Side-chain changes in a nanobody against an NTF2 family protein

A surface that mixes oily and charged side chains poses a chemical problem: a binder must cover the hydrocarbon without stranding polar groups that were content in water. The site studied here, on a nuclear transport factor 2 (NTF2) family protein from Alkalihalobacillus, was such a surface, and the binder was a nanobody. Every structure and effect below came from computer prediction of the interface, not from measurement.

Target sequence: MKTEKKIEVLITELENKLLLPQIRKSKKALDKLIADEFEEFGSSGVRLSKADILKGLVEEQPSELIMTHSNVVKLSDDVILITYTLTRKESESRSLRSSIWKQSRGAWQLFFHQGTKAKGISET

Starting nanobody: EVQLVESGGGLVQAGGSLRLFCAASGFTISNLYMAWLRQAPGKRREWVALIPPDGSTTYADSVKDRFTISRDNAKNTVSLQMNSLKPEDTAIYFCARIGFQDNLLWGQGTQVTVSS

In silico complex, binder last:
Amino acid sequence: MKTEKKIEVLITELENKLLLPQIRKSKKALDKLIADEFEEFGSSGVRLSKADILKGLVEEQPSELIMTHSNVVKLSDDVILITYTLTRKESESRSLRSSIWKQSRGAWQLFFHQGTKAKGISET
Amino acid sequence: EVQLVESGGGLVQAGGSLRLFCAASGFTISNLYMAWLRQAPGKRREWVALIPPDGSTTYADSVKDRFTISRDNAKNTVSLQMNSLKPEDTAIYFCARIGFQDNLLWGQGTQVTVSS
Repeated sequence: MKTEKKIEVLITELENKLLLPQIRKSKKALDKLIADEFEEFGSSGVRLSKADILKGLVEEQPSELIMTHSNVVKLSDDVILITYTLTRKESESRSLRSSIWKQSRGAWQLFFHQGTKAKGISET
Repeated sequence: EVQLVESGGGLVQAGGSLRLFCAASGFTISNLYMAWLRQAPGKRREWVALIPPDGSTTYADSVKDRFTISRDNAKNTVSLQMNSLKPEDTAIYFCARIGFQDNLLWGQGTQVTVSS
């Protein structure tokens, strides 16, 4: 009950951290937050590893990324699913996102991320 | 300063060929996913071609077998060879880097116009 609420807040905060420009510019912060076995299926059909992300994120220009309609589901004591809508303010594009966070030795890391185009809306 | 600058656009007759170039400055492309997108008048921007760091390319169905994306990591450039051009290929073409959560950086674009 209280533990589930604390986990919901924690996972939502961790996912939001990945959207912040100062975090996205820090290879050290990203290396800590992202699991070594991480994989992303991008909404454009790309597949990215942790290495692909660390190299891309450190040199990207900042974007204002906004999470809305988040939902957190506990799959097990060590595995949490979060789903949400991501809006890119610059283009006003929207996508549906899912992330799996896994805990190992007391640290939560992003294990998987997938983006899906929002229905009936132009984006990418 | 971080920039992508596209060049090589112009007017070409249907059936012709054109080669676009993209020069990156302020960052190194060698370990990034790079792409070309295009935007025709009155339409939204669409994917054309993608080249990962390992060079395994993918293409939109509408351009497959006619367009070839390539990269030159030593020169920090990406190019797009466009063959058998059709009037439907008329668009502004944008070079982009692709990253985490589909975050993009793209340039100002270069106009390609295919006349019949």

Numbering runs sequentially along each chain and follows no antibody scheme. At the start, the binder's CDR3 loop made most of the contacts, setting F100 among hydrophobic target residues and Q101, D102 and N103 among polar ones. Binder Y33, in CDR1, and I98 leaned on target V46. Each step altered the best design so far, called the incumbent, and was compared with it.

Step 1. The interface after changing D to H at position 102 was predicted to be less stable. This CDR3 aspartate had lain against target G42 and S43, hydrogen bonded to S43 and formed a salt bridge with target R97, despite the like charge of target E40 nearby. The histidine variant could not be placed reliably. A bulkier, mostly neutral ring was probably a poor substitute for the carboxylate.

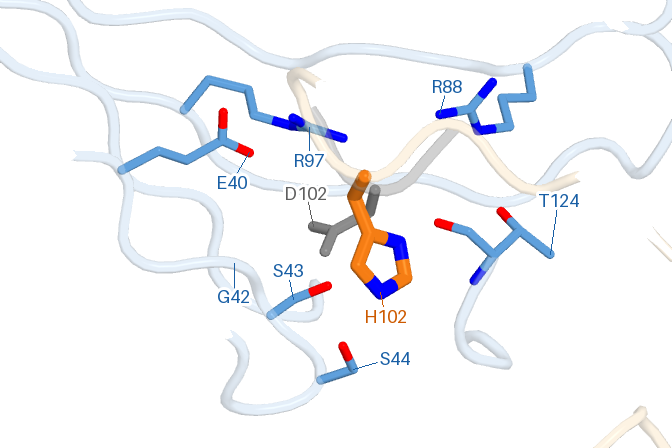
D to H at position 102 near target E40, G42, S43 and R97, with the old side chain gray, the new one orange and target residues blue. The close-ups each come from a single predicted structure, whose polar contacts are dashed; a bond that most other predictions lack is treated as absent in the text.

Step 2. Our calculations indicated that N to S at position 31, with F to H at position 100, disfavored complex formation. In CDR1, the serine grazed target D52 and K55, where asparagine had had no regular partner. F100 had nestled among target L18, F38, I53, L57 and L110. Of these, histidine kept only I53, turning instead to target E40 and H113. Lost hydrophobic contact was the likely cost, although the paired changes could not be separated.

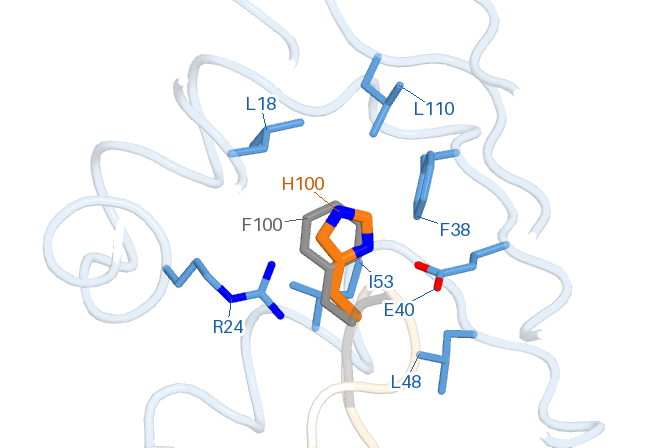
F to H at position 100, with target L18, F38, E40, I53 and L110.

Step 3. The predicted outcome of Q to R at position 101 for engagement of the target was essentially no change. Glutamine had hydrogen bonded to target R24 and rested against H113. Arginine gave up the R24 bond but formed salt bridges with target E15 and E40 and hydrogen bonds with Y84 and H113. The cost of stripping water from these charges may have offset the new pairings. The incumbent stayed.

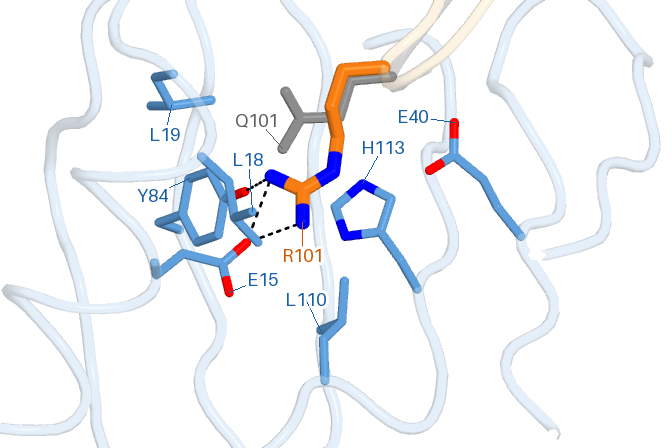
Q to R at position 101, with target E15, E40, Y84 and H113.

Step 4. After Q to D at position 101, the modelled interface was far less stable. No dependable binding geometry emerged to replace glutamine's contacts with target R24 and H113. Aspartate is shorter and negatively charged, so it plausibly lacked the reach while bringing a like charge close to target E40.

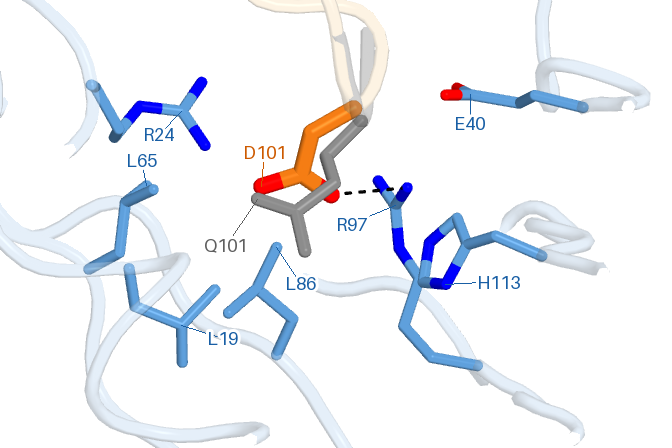
Q to D at position 101, with target R24, E40, R97 and H113.

Step 5. Calculations indicated that Q to N at position 101, with D to Q at position 102, strongly disfavored complex formation. The model found no convincing placement. The first change shortened the amide that had reached target R24, and the second removed the charge that had paired with target R97. Either could have been responsible, and changes that look conservative need not be so in a fitted loop.

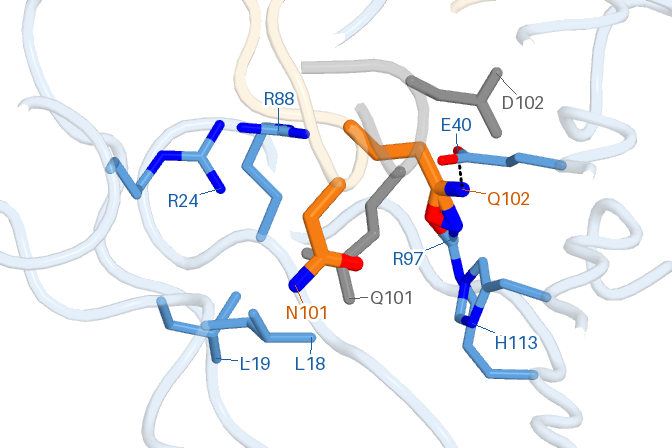
Q to N at position 101 and D to Q at position 102, with target R24, E40, R97 and H113.

Step 6. For D to L at position 102, the computed outcome was a large loss. Leucine resembles aspartate in outline, but can neither hydrogen bond to target S43 through its side chain nor balance the charge of target R97. The variant had no trustworthy orientation, suggesting that this position needed aspartate's chemistry and not merely its shape.

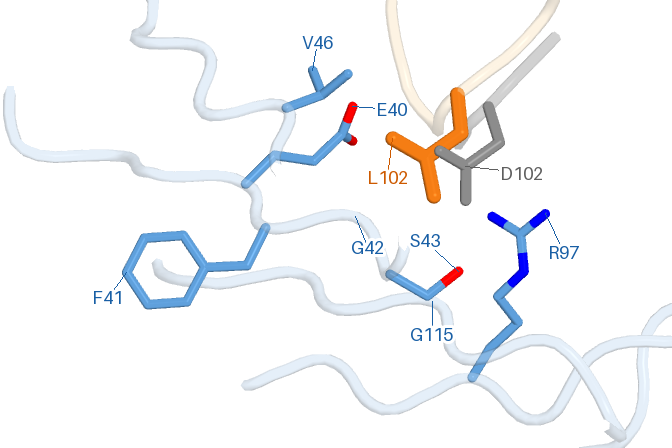
D to L at position 102, with target E40, G42, S43 and R97.

Step 7. The interface after Y to Q at position 33 and F to S at position 100 was predicted to be much less stable. Binder Y33 had covered target V46, while F100 had occupied the hydrophobic pocket around target L18 and I53. With both rings replaced by smaller polar groups, the binder's position became uncertain, probably because too little nonpolar surface remained to seat it.

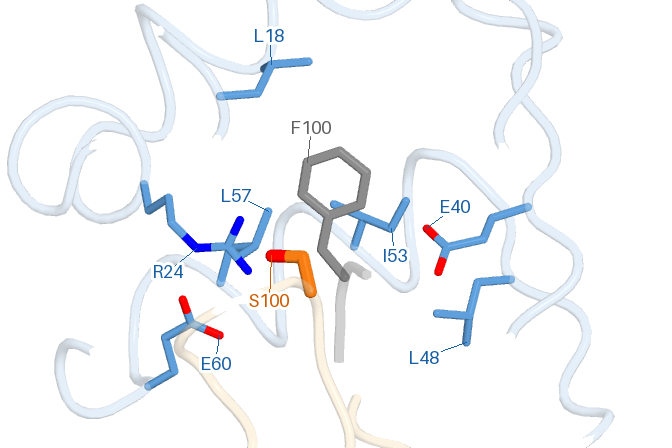
F to S at position 100, with the variant laid onto the earlier design's pose near target L18, R24, I53 and L57.

Step 8. Our calculations indicated that F to K at position 27, with D to L at position 102, weighed heavily against complex formation. Binder F27, in CDR1, had made no consistent contact with the target, whereas D102 had engaged target S43 and R97. Again no reliable complex formed in the model. The leucine alone had produced a similar result in step 6, so little could be learned about the lysine.

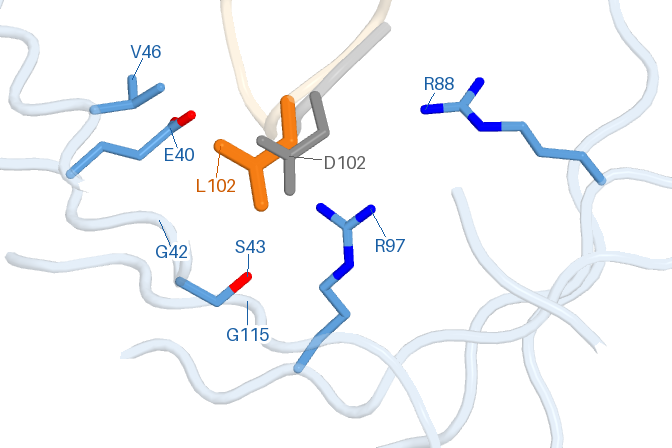
D to L at position 102, with target G42, S43, R88 and R97.

Step 9. The predicted outcome of F to S at position 100, on its own, was a loss. Serine is too small and polar to replace a phenyl ring against target L18, F38, I53, L57 and L110, and the variant could not be positioned with confidence. The drop was milder than in step 7, hinting that the change at binder position 33 had added to the damage there.

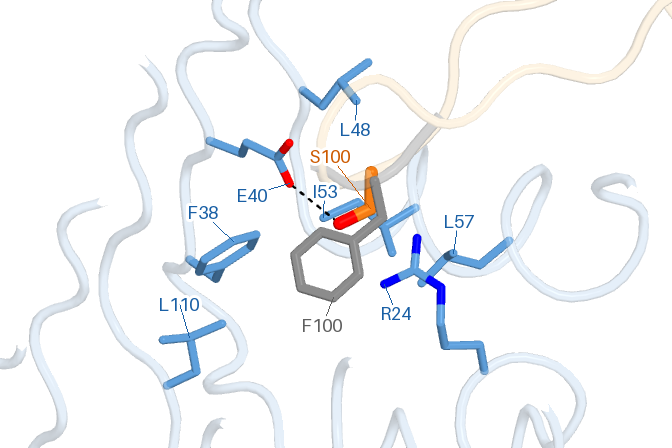
F to S at position 100, with target F38, I53, L57 and L110.

Step 10. With I to V at position 29 and N to S at position 103, the modelled interface was more stable. Position 29, in CDR1, had no lasting target contact with either residue. Serine at 103 kept asparagine's hydrogen bond and close contact with target E60 but dropped the bond to S63. Elsewhere, binder F27 and R97 met target V58, and binder Y33 met target R47. A small resettling of the loops may explain the gain, which could not be assigned to either change. This variant became the incumbent.

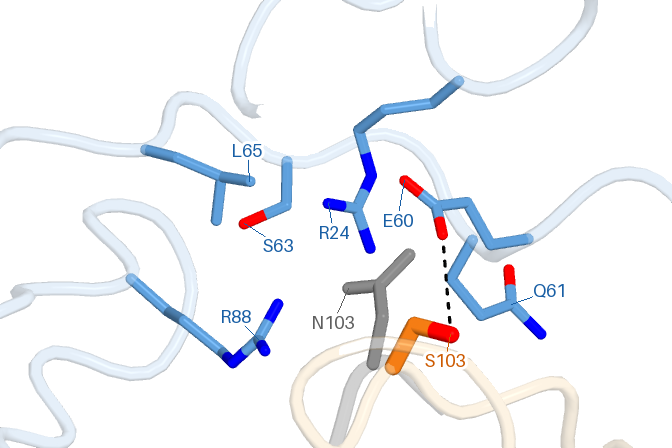
N to S at position 103, with target R24, E60, Q61 and S63.

Step 11. Calculations indicated that N to D at position 31, with Y to H at position 33, was roughly neutral toward complex formation. Asparagine had brushed target K55, but aspartate found no stable partner. Tyrosine had lain along target V46, R47 and L48 and hydrogen bonded to the R47 backbone, whereas histidine kept only V46. Binder V2 and R97 gained contacts with target E59, perhaps compensating, while those with target V58 disappeared. Neither change was kept.

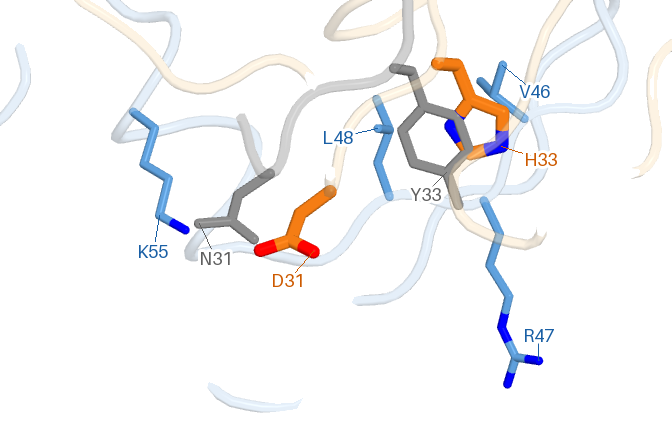
N to D at position 31 and Y to H at position 33, with target V46, R47, L48 and K55.

Step 12. The computed outcome of F to L at position 100 was a large loss. In the incumbent, the ring touched target L18, F38, I53 and L110, but with leucine the model settled on no credible arrangement. Hydrophobicity alone seemed insufficient, and the pocket probably needed the length and flat face of the ring.

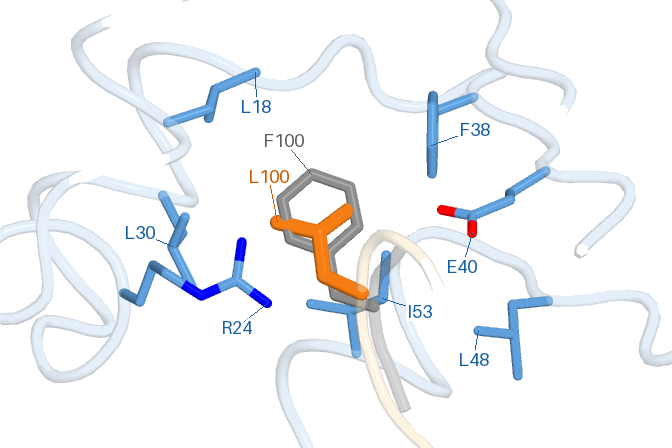
F to L at position 100, with target L18, R24, F38 and I53.

Step 13. The interface after N to E at position 31 was predicted to be more stable. Where asparagine had only skimmed target K55, on a helix, glutamate formed a salt bridge with it. Its extra methylene plausibly supplied the reach that aspartate had lacked in step 11. Binder V2 and R97 also engaged target E59 as the V58 contacts faded, and binder S103 switched its hydrogen bond from target E60 to R24. The change was carried forward.

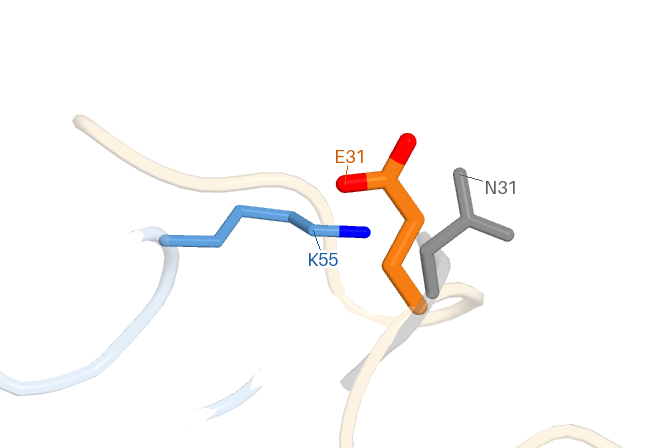
N to E at position 31, with target K55.

Step 14. Our calculations indicated that Q to S at position 101 strongly disfavored complex formation. The backbone still hydrogen bonded to target E40 and R88, but the contacts with target R24, R97 and H113 were gone. Since arginine had been tolerated without the R24 bond, the likelier problem was that serine was too short to fill the space beside H113.

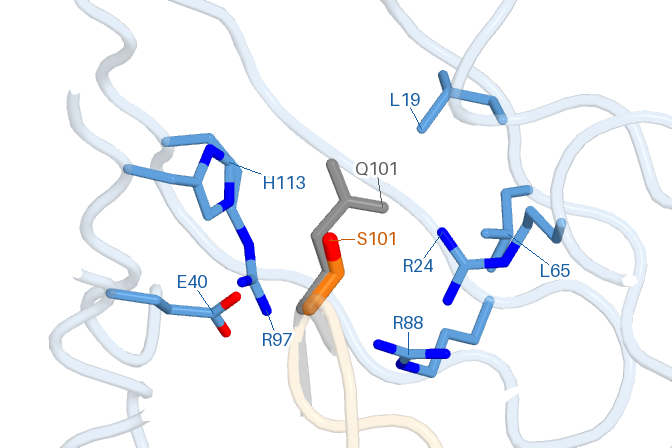
Q to S at position 101, with target R24, E40, R88 and H113.

Step 15. For P to A at position 52 together with Q to M at position 101, the predicted outcome was an improvement. Position 52, in CDR2, stayed clear of the target. Methionine gave up glutamine's bonds to target R24 and R97, kept the contacts with E40, R88 and H113, and reached L18 and L19. Binder L50 also met target V46, and F100 met target I34. A long, flexible, nonpolar chain seemed to suit those leucines, though an indirect contribution from the alanine remained possible. Both changes entered the incumbent.

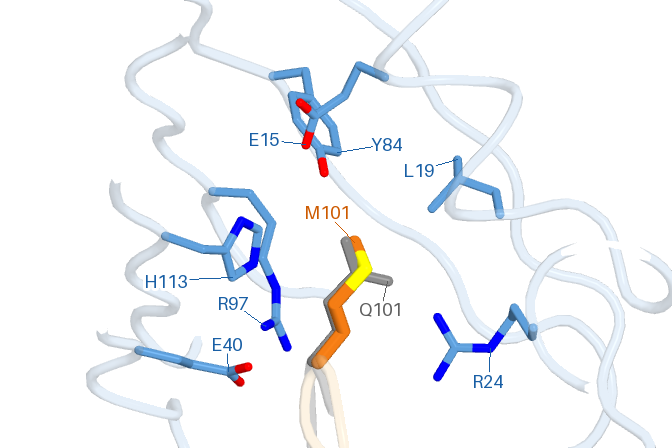
Q to M at position 101, with target L19, R24, E40 and H113.

Step 16. After I to H at position 98 and M to L at position 101, the modelled interface was far less stable. Histidine kept isoleucine's contact with target V46 but lost S44, and binder D102 lost its hydrogen bonds to S44 as well. Leucine still touched target L18 and H113 but fell short of L19. Each change appeared to loosen the fit of CDR3, and their shares of the loss were unknown.

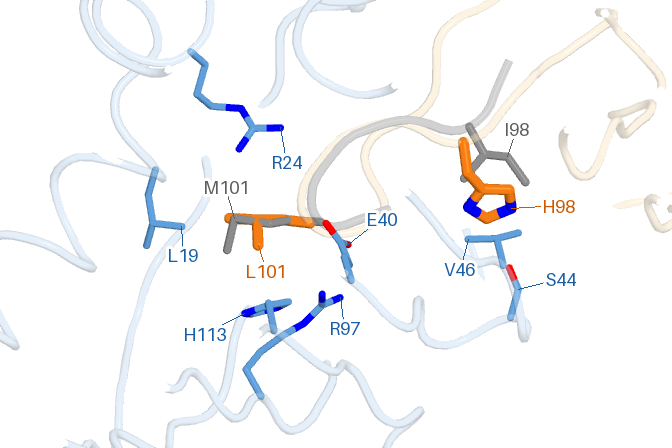
I to H at position 98 and M to L at position 101, with target L19, S44, V46 and H113.

Step 17. Calculations indicated that L to F at position 32, with S to A at position 56, had little effect on complex formation. In CDR1, leucine had had only glancing contact with target D52, while phenylalanine rested on target K55 and G56. Binder position 56, in CDR2, had no regular partner before or after. The ring's new contact may have been too shallow to matter, and the incumbent was retained.

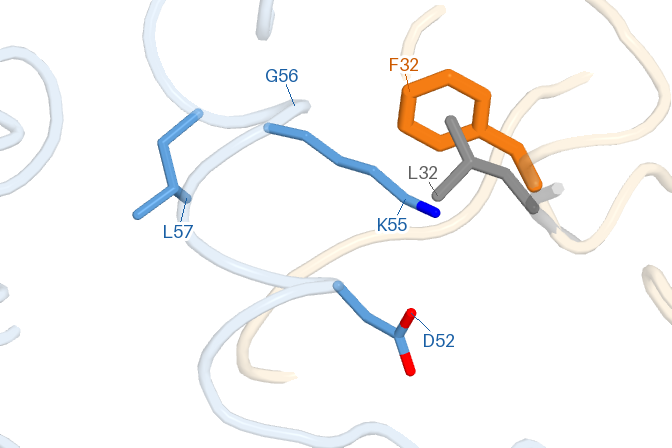
L to F at position 32, with target D52, K55 and G56.

Step 18. The computed outcome of I to W at position 98 and G to F at position 99 was a large loss. Tryptophan touched target S44 and V46, as isoleucine had. Glycine had scarcely met target E40 and L48, whereas phenylalanine pressed against target I53, G56, L57 and E60. Meanwhile binder Y33 lost its hold on target L48 and the R47 backbone, and binder V2 left target E59. The added bulk may have displaced neighboring contacts or strained a loop that relied on glycine's flexibility.

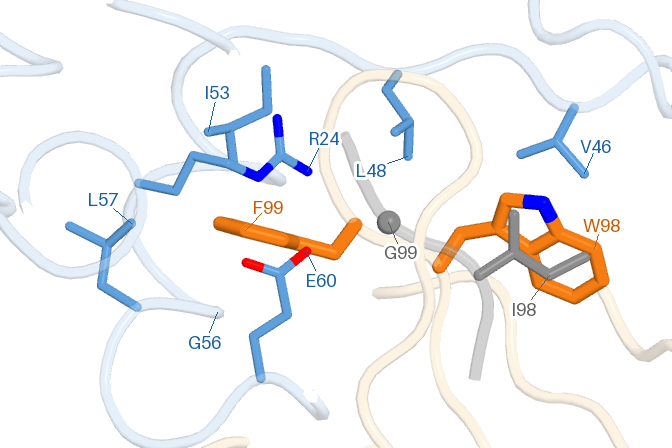
I to W at position 98 and G to F at position 99, with target V46, L48, I53, L57 and E60.

Step 19. The interface after F to I at position 100 was predicted to be much less stable. Isoleucine touched only target R24 and I53, abandoning L18, I34, F38 and L110, and the binder's contacts with target E59 were also lost. As with leucine, a branched aliphatic chain apparently could not stand in for the ring.

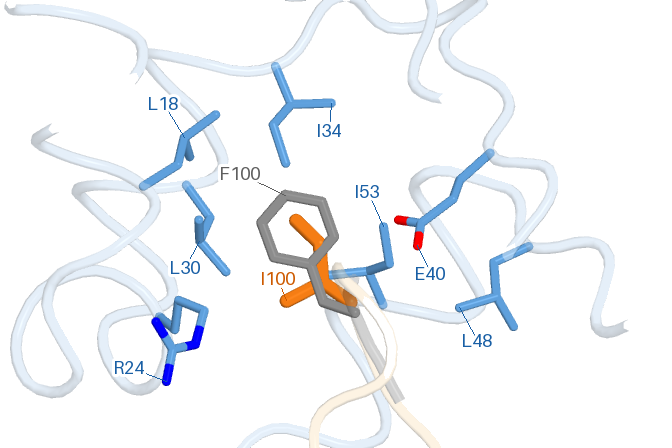
F to I at position 100, with target L18, R24, I34 and I53.

The best design overall was the incumbent from step 15. It carried I to V at position 29, N to E at 31, P to A at 52, Q to M at 101 and N to S at 103. It was predicted to engage the target far better than the starting nanobody, with moderate confidence in the modelled interface.

Final nanobody: EVQLVESGGGLVQAGGSLRLFCAASGFTVSELYMAWLRQAPGKRREWVALIAPDGSTTYADSVKDRFTISRDNAKNTVSLQMNSLKPEDTAIYFCARIGFMDSLLWGQGTQVTVSS

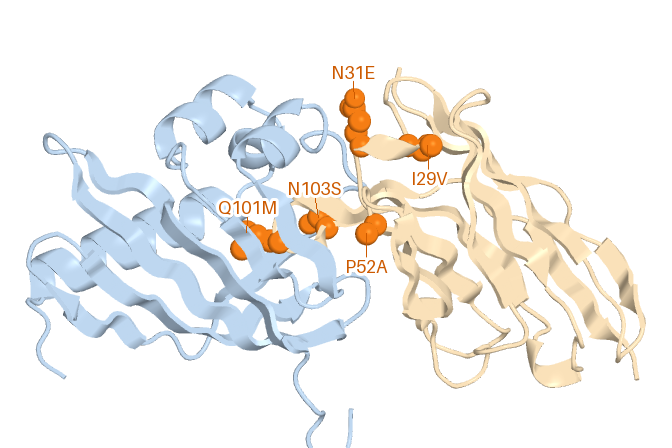
The whole final complex, with the target pale blue, the binder pale orange and the side chains that differ from the start as orange spheres.

The predictions favored a binder anchored by CDR3 positions 100 to 102. At 100 they favored phenylalanine, in the pocket formed by target L18, I34, F38, I53 and L110. At 101 they favored a long, flexible side chain beside target H113: glutamine and arginine served about equally, and the best design had methionine reaching target L18 and L19. At 102 they favored aspartate, hydrogen bonded to target S43 and S44 and paired with target R97.

Around that core, the predictions favored glutamate at binder position 31 near target K55, although the final model showed simple contact there in place of the salt bridge. The best design also had serine at 103, bonded to target R24 and R88, and Y33 and I98 over target V46, though none of these was tested alone. The calculations argued against smaller or aliphatic replacements at 100, short side chains at 101, removal of the carboxylate at 102, and bulky rings at 98 and 99 together.